# Side-chain chemistry at an antibody interface with a Rhodococcus UspA domain

A surface that mixes helix, loop and strand poses a problem of chemical matching. This site on a UspA domain-containing protein from Rhodococcus presents histidines, amides, small aliphatic groups and exposed backbone. Any polar group that an antibody buries there gives up water and needs a partner in return, while any nonpolar group must fit the available space.

Target: MSVAVIYEHTDEGEVALQAAAGTVDPSENLQILTTWSGSSAAGAHQAEHDAVHASVSAALPNNTSWHLDLVDPTEDPTGALITRIAELAPRLLVLGTRHRSALGKMILGRPQQRLLLEVDQPVLVVKPGRN

Starting antibody Fv: VH: QVQLQESGAELVRPGASVKLSCKASGYTFTYYFMNWVKQRPGQGLEWIGNILPHLGKINYNQKFKDKATLTVDKSSNTAYIQLSSPTSEDSAVYYCTRRDNYLDYWGQGTTLTVSA VL: DIQLTQSPALMSASPGEKVTMTCSASSSVGRMYWYQQKPRSSPKPWIYLASKLASGVPARFSGSGSGTSYSLTISSMEAEDAATYYCQQIYSAIWTFGGGTKLELK

Here is the predicted structure of the unmutated complex.
């Protein structure tokens, strides 16, 4: 089947991506999801795809089976991701936190909270290291 | 439009090191792994290895680790494969190919002939 | 290394015939990738993730399978489909291709 991960170009997003790669079974595919800006500027989709691809390629082992999906954001980018996750029907969704509080507690942003509440799949929330 | 332009056919003597090139255009060269694939008649396709120019990250098929050296020139958007001590077994077509989700764009191939 | 065995090595089909070729892996792989190669040309991506068509691939092509057994099907043969088809896996650290199935127009 597949494992899905929400890609964010942050240290937390990189950690989530690595954790997702560590949980995917060897026979499974890693579905890497993000939205793109939706900009009408010429070449914007390709340029954003190139940038995310560089980060994913740097982070993942050569033998990880993965697919990068730049989902159209619509007026509701989080909703677009939820819809795509429902279509993919992964066995697990992996997402990162934004950061930790001064007391070391993880902090979920509004998009992550909505994903946690609205997807039907099990969710693995990956915590950043403590400061 | 992504394009991968490979160097022209080569005829070399056994033992004479050879370096093949692949010039990329139409995308951000440094952000994608460039792969090299060998094709001999009757042998099908063999993956040699790849290189991510941005960070210099390289993966080799162990079979080719002592035969091939992968390099890039980021300023000219060019990937290279150097073959050490070539023998007749190295006579083949060599393709460069970009990885996105799969090997999506391929060069036209460079024929290497190593005279016996 | 994971060996990929394609069957048959050579086949022919008349226009309009259904074509099915197989790729068998020596151990379970996550997905299968397929490439089309015509004479004097480089391979072109054809099918990815076992069943998804690459850009520009006609809808008469389909792919299926899981585990160790995968197939490529052409619902109705056309002259332009005559080519060699290779399967590929990236499950292991060392990527491998099948030996190819050469499809000829009858």
């Amino acid at each position: 089947m597949s494992v899905a991960v929400i890609y964010e170009h942050t240290d937390e997003g990189e950690v989530a991506l690595q954790a997702a790669a560590g949980t995917v079974d060897p026979s499974e595919n890693l579905q890497i999801l993000t939205t793109w800006s939706g900009s009408s500027a010429a070449g914007a989709h390709q340029a954003e795809h190139d940038a995310v691809h560089a980060s994913v390629s740097a982070a993942l082992p050569n033998n990880t089976s993965w697919h990068l999906d730049l989902v159209d954001p619509t007026e509701d980018p989080t909703g677009a991701l939820i819809t795509r996750i429902a279509e993919l029907a992964p066995r697990l969704l992996v997402l990162g936190t934004r950061h930790r509080s001064a007391l070391g507690k993880m902090i979920l942003g509004r998009p992550q909270q909505r994903l946690l509440l609205e997807v039907d799949q099990p969710v693995l929330v990956v915590k950043p290291g403590r400061n | 439009q992504v394009q991968l332009q490979e160097s022209g056919a080569e005829l070399v003597r056994p033992g004479a090191s050879v370096k093949l090139s692949c010039k990329a255009s139409g995308y951000t060269f440094t952000y994608y792994f460039m792969n090299w694939v060998k094709q001999r008649p009757g042998q099908g396709l063999e993956w040699i290895g790849n290189i991510l120019p941005h960070l210099g990250k390289i993966n080799y098929n162990q079979k080719f680790k002592d035969k091939a050296t992968l390099t890039v020139d980021k300023s000219s958007n060019t990937a290279y494969i150097q073959l050490s001590s070539p023998t007749s077994e190295d006579s083949a077509v060599y393709y460069c190919t970009r990885r996105d989700n799969y090997l999506d764009y391929w060069g036209q191939g460079t024929t290497l002939t190593v005279s016996a | 290394d994971i060996q990929l065995t394609q069957s048959p090595a050579l086949m022919s089909a008349s226009p309009g015939e259904k074509v099915t070729m197989t790729c068998s892996a020596s151990s379970s792989v996550g997905r299968m990738y397929w490439y089309q190669q015509k004479p004097r040309s480089s391979p072109k991506p054809w099918i990815y993730l076992a069943s998804k068509l690459a850009s520009g691939v006609p809808a008469r092509f389909s792919g299926s399978g899981s585990g160790t057994s995968y197939s490529l099907t052409i619902s109705s043969m056309e002259a332009e489909d005559a080519a060699t088809y290779y399967c590929q896996q990236i499950y292991s650290a060392i990527w491998t291709f099948g030996g190819g199935t050469k499809l000829e127009l009858k």

Residues are numbered sequentially along each chain, and the antibody's are marked heavy or light. Every structure and outcome here is a computational prediction, untested at the bench. Each step modifies the incumbent, the best design so far, and is judged against it.

## Around the target's loops

The first step is heavy N59P, in CDR-H2, where the asparagine rests against target N62. The substitution is predicted to be severely damaging. No reliable binding arrangement emerges, possibly because proline removes a backbone NH and constrains the local fold.

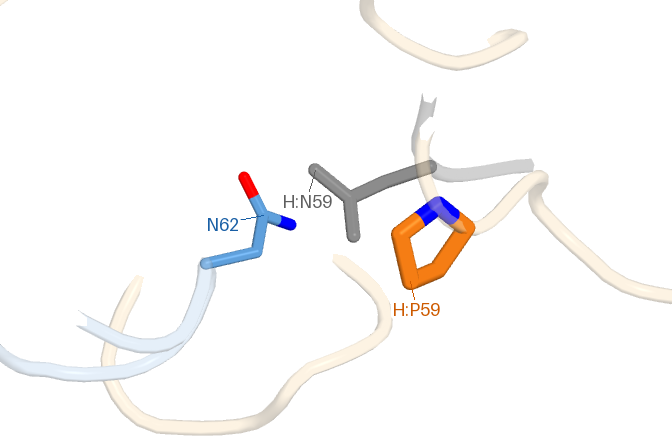
Heavy N59P, laid onto the earlier design's pose near target N62, with the old side chain gray, the new one orange and target residues blue. Each close-up shows one of several predicted models, with close polar atoms joined by dashes; the text follows the consensus of the predictions, so the two can differ.

Light I90T/Y91K alters CDR-L3, where the isoleucine grazes target N62 through S65 and the tyrosine lies against P26 and S27. The pair is predicted to be neutral and is not retained. The threonine skims N62 and N63, the lysine keeps contact with P26, and heavy T28 loses its backbone hydrogen bond to target D50. The aromatic ring appears dispensable.

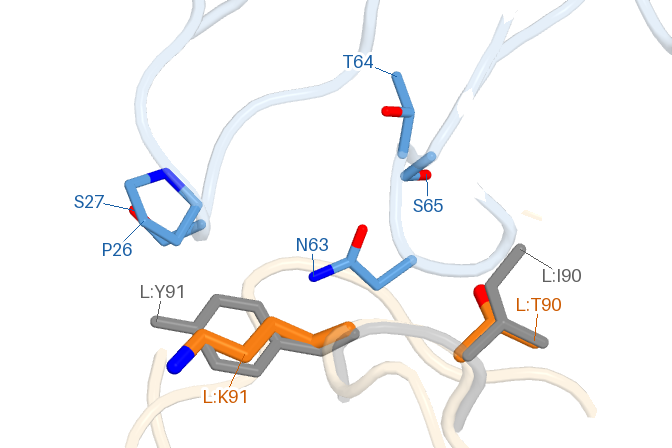
Light I90T/Y91K with target P26, S27, N63, T64 and S65.

Light L49S/W95Q replaces a leucine that lies against target N29 and H67, and a tryptophan that covers N62 and hydrogen-bonds to its backbone. The calculation disfavors the pair. The variant has no dependable pose; lost nonpolar surface is a plausible cause, but the two effects cannot be separated.

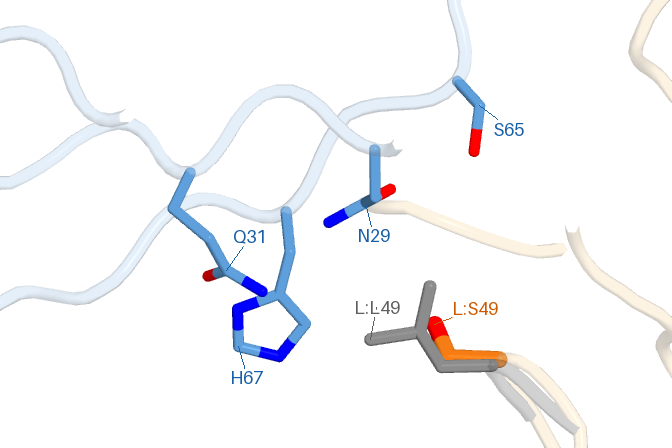
Light L49S, laid onto the earlier design's pose, with target N29, Q31, S65 and H67.

## Along the helix

Heavy K57M changes a CDR-H2 lysine that hydrogen-bonds to the backbone of target A58 and L60. It is predicted to be harmful, and the complex becomes uncertain. Methionine has similar reach but cannot donate hydrogen bonds, suggesting that the ammonium group matters.

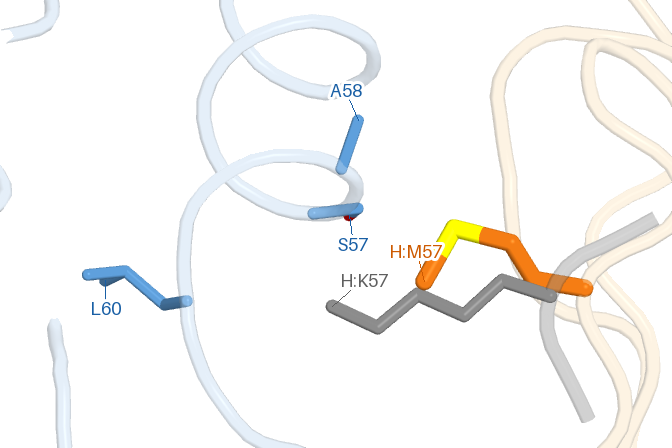
Heavy K57M with target S57, A58 and L60.

In CDR-H3, heavy D100L replaces an aspartate that contacts target H49 and hydrogen-bonds to H53 through both side chain and backbone. This variant underperforms in silico. With no trustworthy pose, the cause stays open: leucine may fit poorly between the histidines, quite apart from lacking a carboxylate.

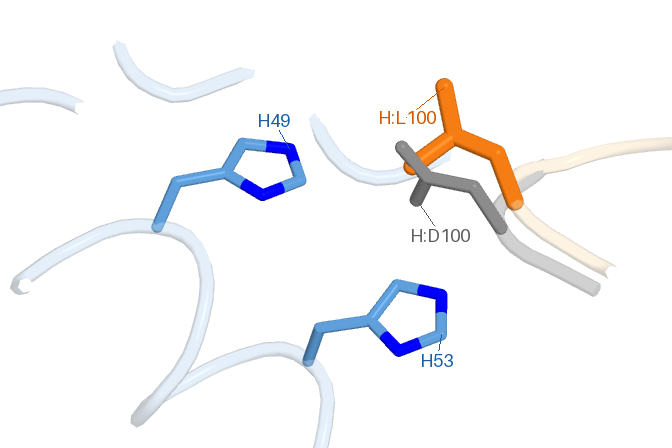
Heavy D100L with target H49 and H53.

Heavy K57N returns to the lysine bonded to the backbone of target A58 and L60. The change is predicted to be deleterious, and again no placement is convincing. Asparagine can donate hydrogen bonds but is short and uncharged, so the two replacements together suggest a need for a long, positively charged donor.

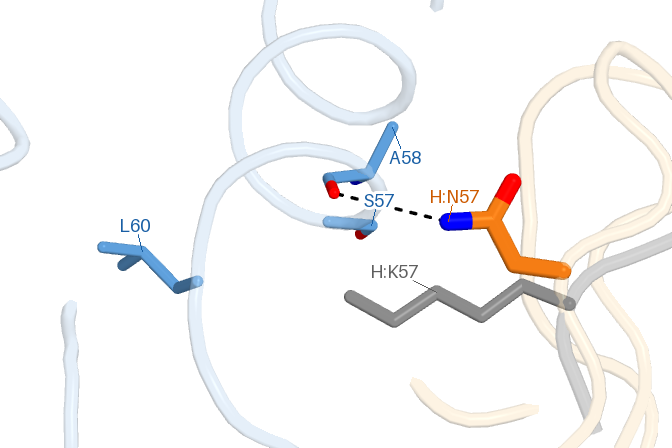
Heavy K57N with target S57, A58 and L60.

## The strand and the margins of the site

Light Y91D substitutes the tyrosine lying against target P26 and S27. It is predicted to be beneficial and becomes the incumbent. The aspartate only brushes P26, S27, N63 and S65, and light L49 loses contact with target N29. These contacts do not explain the gain, although the result agrees with the lysine variant in suggesting that this position needs no ring.

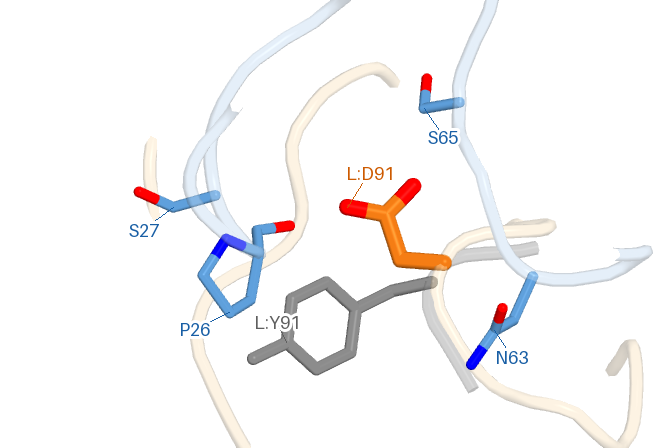
Light Y91D with target P26, S27, N63 and S65.

Heavy N101V concerns a CDR-H3 asparagine that nestles against target H67 and L68, hydrogen-bonding to the former's side chain and the latter's backbone. The calculation strongly disfavors it. No credible pose remains, probably because valine cannot satisfy the strand's polar groups as an amide does.

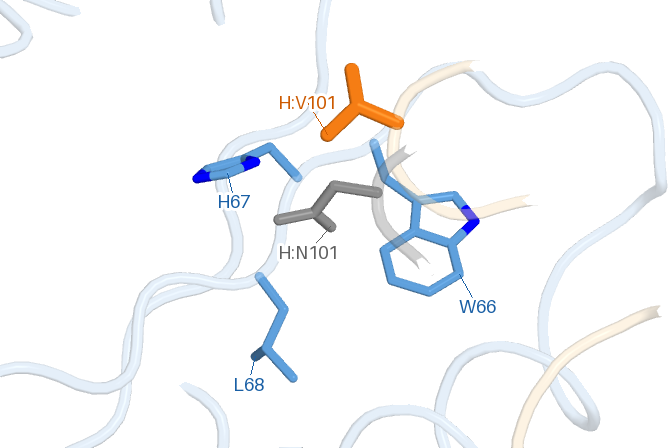
Heavy N101V with target W66, H67 and L68.

Heavy T30A/light V29T pairs a CDR-H1 threonine that has no persistent target contact with a CDR-L1 valine that grazes target S27. The combination outperforms the incumbent in silico and replaces it. Neither position changes its contacts appreciably. Elsewhere, heavy D100 settles against target H53, while heavy Y31 loses contact with A51, heavy L52 with A58, and heavy K57 its bond to the S57 backbone. An indirect effect on loop shape is possible, but neither substitution can be credited alone.

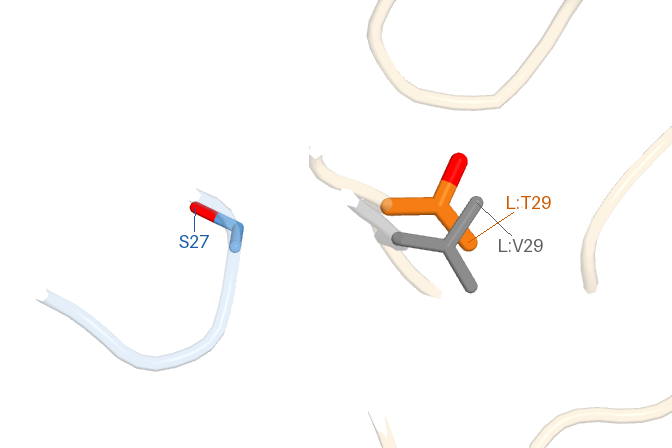
Light V29T with target S27.

Heavy L55F/light I90F introduces aromatic rings where the leucine meets target A58 and the isoleucine now meets S65. The pair is predicted to be highly damaging. The binder cannot be placed reliably, perhaps because one or both rings crowd these small target residues.

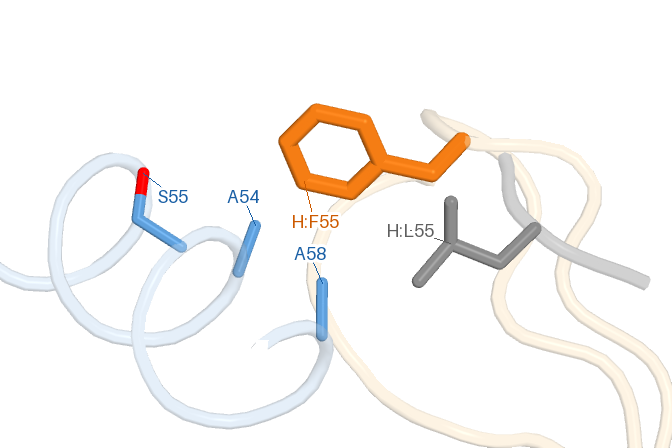
Heavy L55F with target A54, S55 and A58.

Light R31S shortens a CDR-L1 arginine that leans on target N29. This substitution is predicted to be markedly advantageous and is carried forward. The serine scarcely reaches N29, but heavy K57 gains hydrogen bonds to the backbone of target S57 and A58, and heavy R99 gains one to that of W66. Heavy T28 loses its backbone bond to target D50, and heavy D100 its close contact with H53. Removing a bulky, charged side chain at the rim may let the heavy chain seat better.

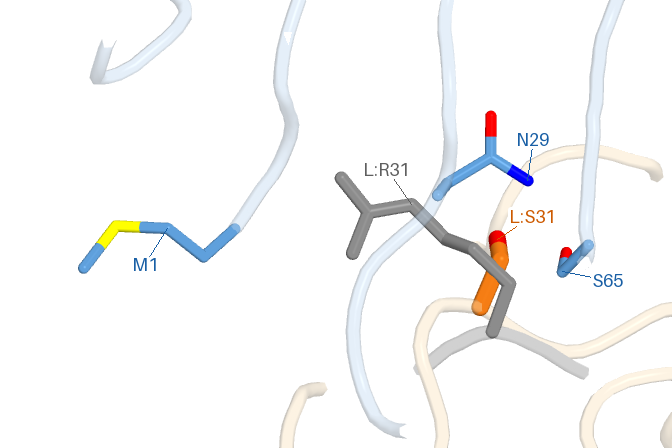
Light R31S with target M1, N29 and S65.

Heavy F33S/N101K replaces the phenylalanine resting on target S57 and the asparagine bonded to H67 and the L68 backbone. The variant underperforms by a wide margin in silico. The serine makes no lasting contact, and the lysine lies against H67 without the former hydrogen bonds. This fits the valine result in pointing to the amide, though the missing ring may contribute too.

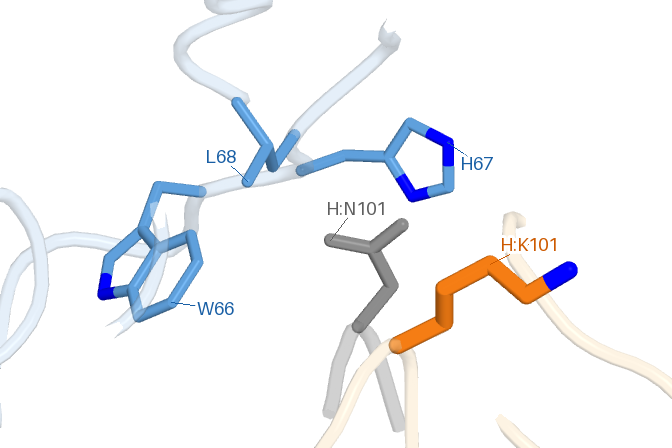
Heavy N101K with target W66, H67 and L68.

## CDR-H3 and the flanking light-chain contacts

Heavy R99M changes an arginine that lies along target W66, hydrogen-bonds to that residue's backbone, and bonds to H53 through its own backbone. It is predicted to be harmful. The methionine retains only a glancing contact with H53, suggesting that a flexible nonpolar chain cannot replace the guanidinium group beside W66.

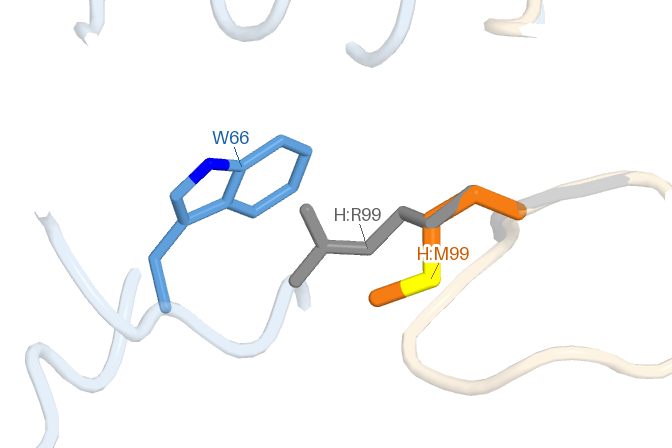
Heavy R99M with target W66.

Light T29N revisits the threonine introduced earlier, which just reaches target S27. The calculation disfavors this change. The asparagine brushes P26 and S27, while light I90 loses contact with target S65, and light A93 and W95 lose their hydrogen bonds to N62. Valine and threonine both branch at the β-carbon, a shape that may help support neighboring CDR-L3.

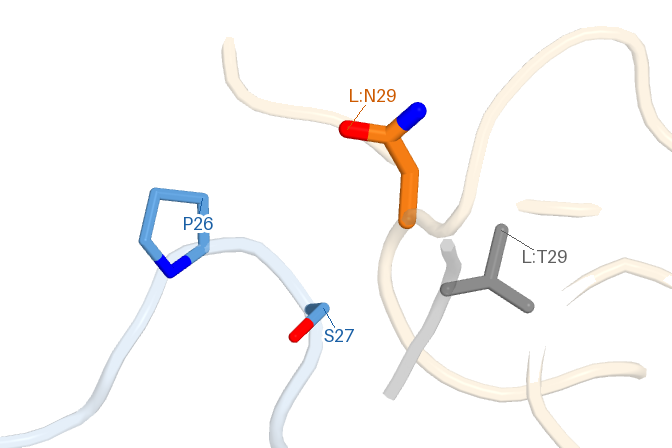
Light T29N with target P26 and S27.

Light Y48H replaces a framework tyrosine that lies against target H67. It is predicted to be harmless, and the incumbent stands. The smaller ring makes only faint contact with H67, so close contact from this position probably contributes little.

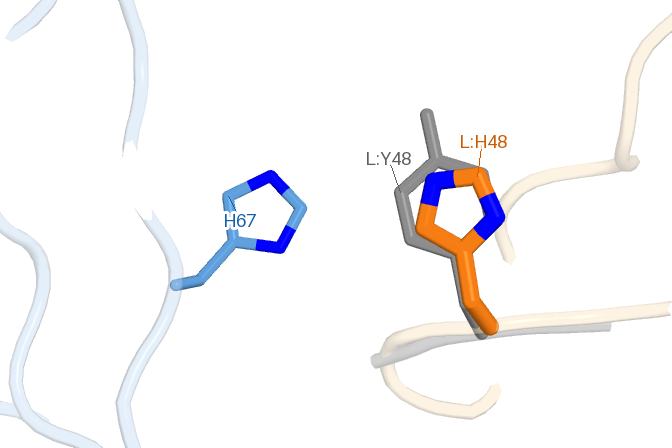
Light Y48H with target H67.

Heavy D100V replaces the aspartate that, in the incumbent, hydrogen-bonds to target H49. The substitution is predicted to be tolerated, with no gain, and is not adopted. The valine's backbone bonds to target H53 as heavy R99 loses its equivalent bond, and heavy Y32 gains one to H49. The carboxylate thus seems replaceable here. Leucine's earlier penalty may reflect its shape or the different incumbent in which it was tried.

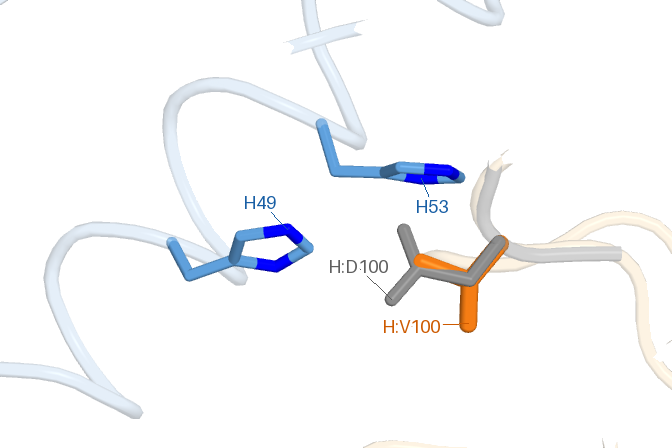
Heavy D100V with target H49 and H53.

## What the predictions favor at this site

The best design carries heavy T30A and light V29T/R31S/Y91D. It far outperforms the starting antibody in silico, and its interface is modelled with confidence.

Final Fv: VH: QVQLQESGAELVRPGASVKLSCKASGYTFAYYFMNWVKQRPGQGLEWIGNILPHLGKINYNQKFKDKATLTVDKSSNTAYIQLSSPTSEDSAVYYCTRRDNYLDYWGQGTTLTVSA VL: DIQLTQSPALMSASPGEKVTMTCSASSSTGSMYWYQQKPRSSPKPWIYLASKLASGVPARFSGSGSGTSYSLTISSMEAEDAATYYCQQIDSAIWTFGGGTKLELK

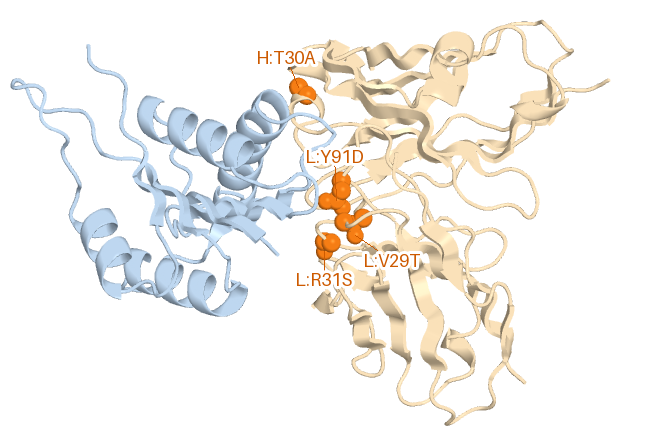
The final complex, with the target pale blue, the binder pale orange and the side chains that differ from the start as orange spheres.

The predictions favor precise hydrogen bonding to the target's backbone: a long, charged donor at heavy K57 for target S57, A58 and L60, a guanidinium at heavy R99 for W66, and an amide at heavy N101 for L68 and the H67 side chain. Target N62 is enclosed by heavy W47, N50 and N59 and light A93 and W95. Along the helix, heavy T28, Y31 and Y32 engage target D50, while heavy F33, L52 and L55 cover S57 and A58, although none of these helix contacts is tested alone.

At the light-chain rim, the calculation prefers serine to arginine at light 31, aspartate to tyrosine at light 91, and threonine to asparagine at light 29. Light 48 accepts histidine, and heavy 100 accepts valine, though leucine is disfavored there in an earlier design. The changes to avoid are proline at heavy 59, loss of the polar groups at heavy 57, 99 and 101, and, on evidence from pairs only, rings at heavy 55 and light 90 or polar replacements for light L49 and W95.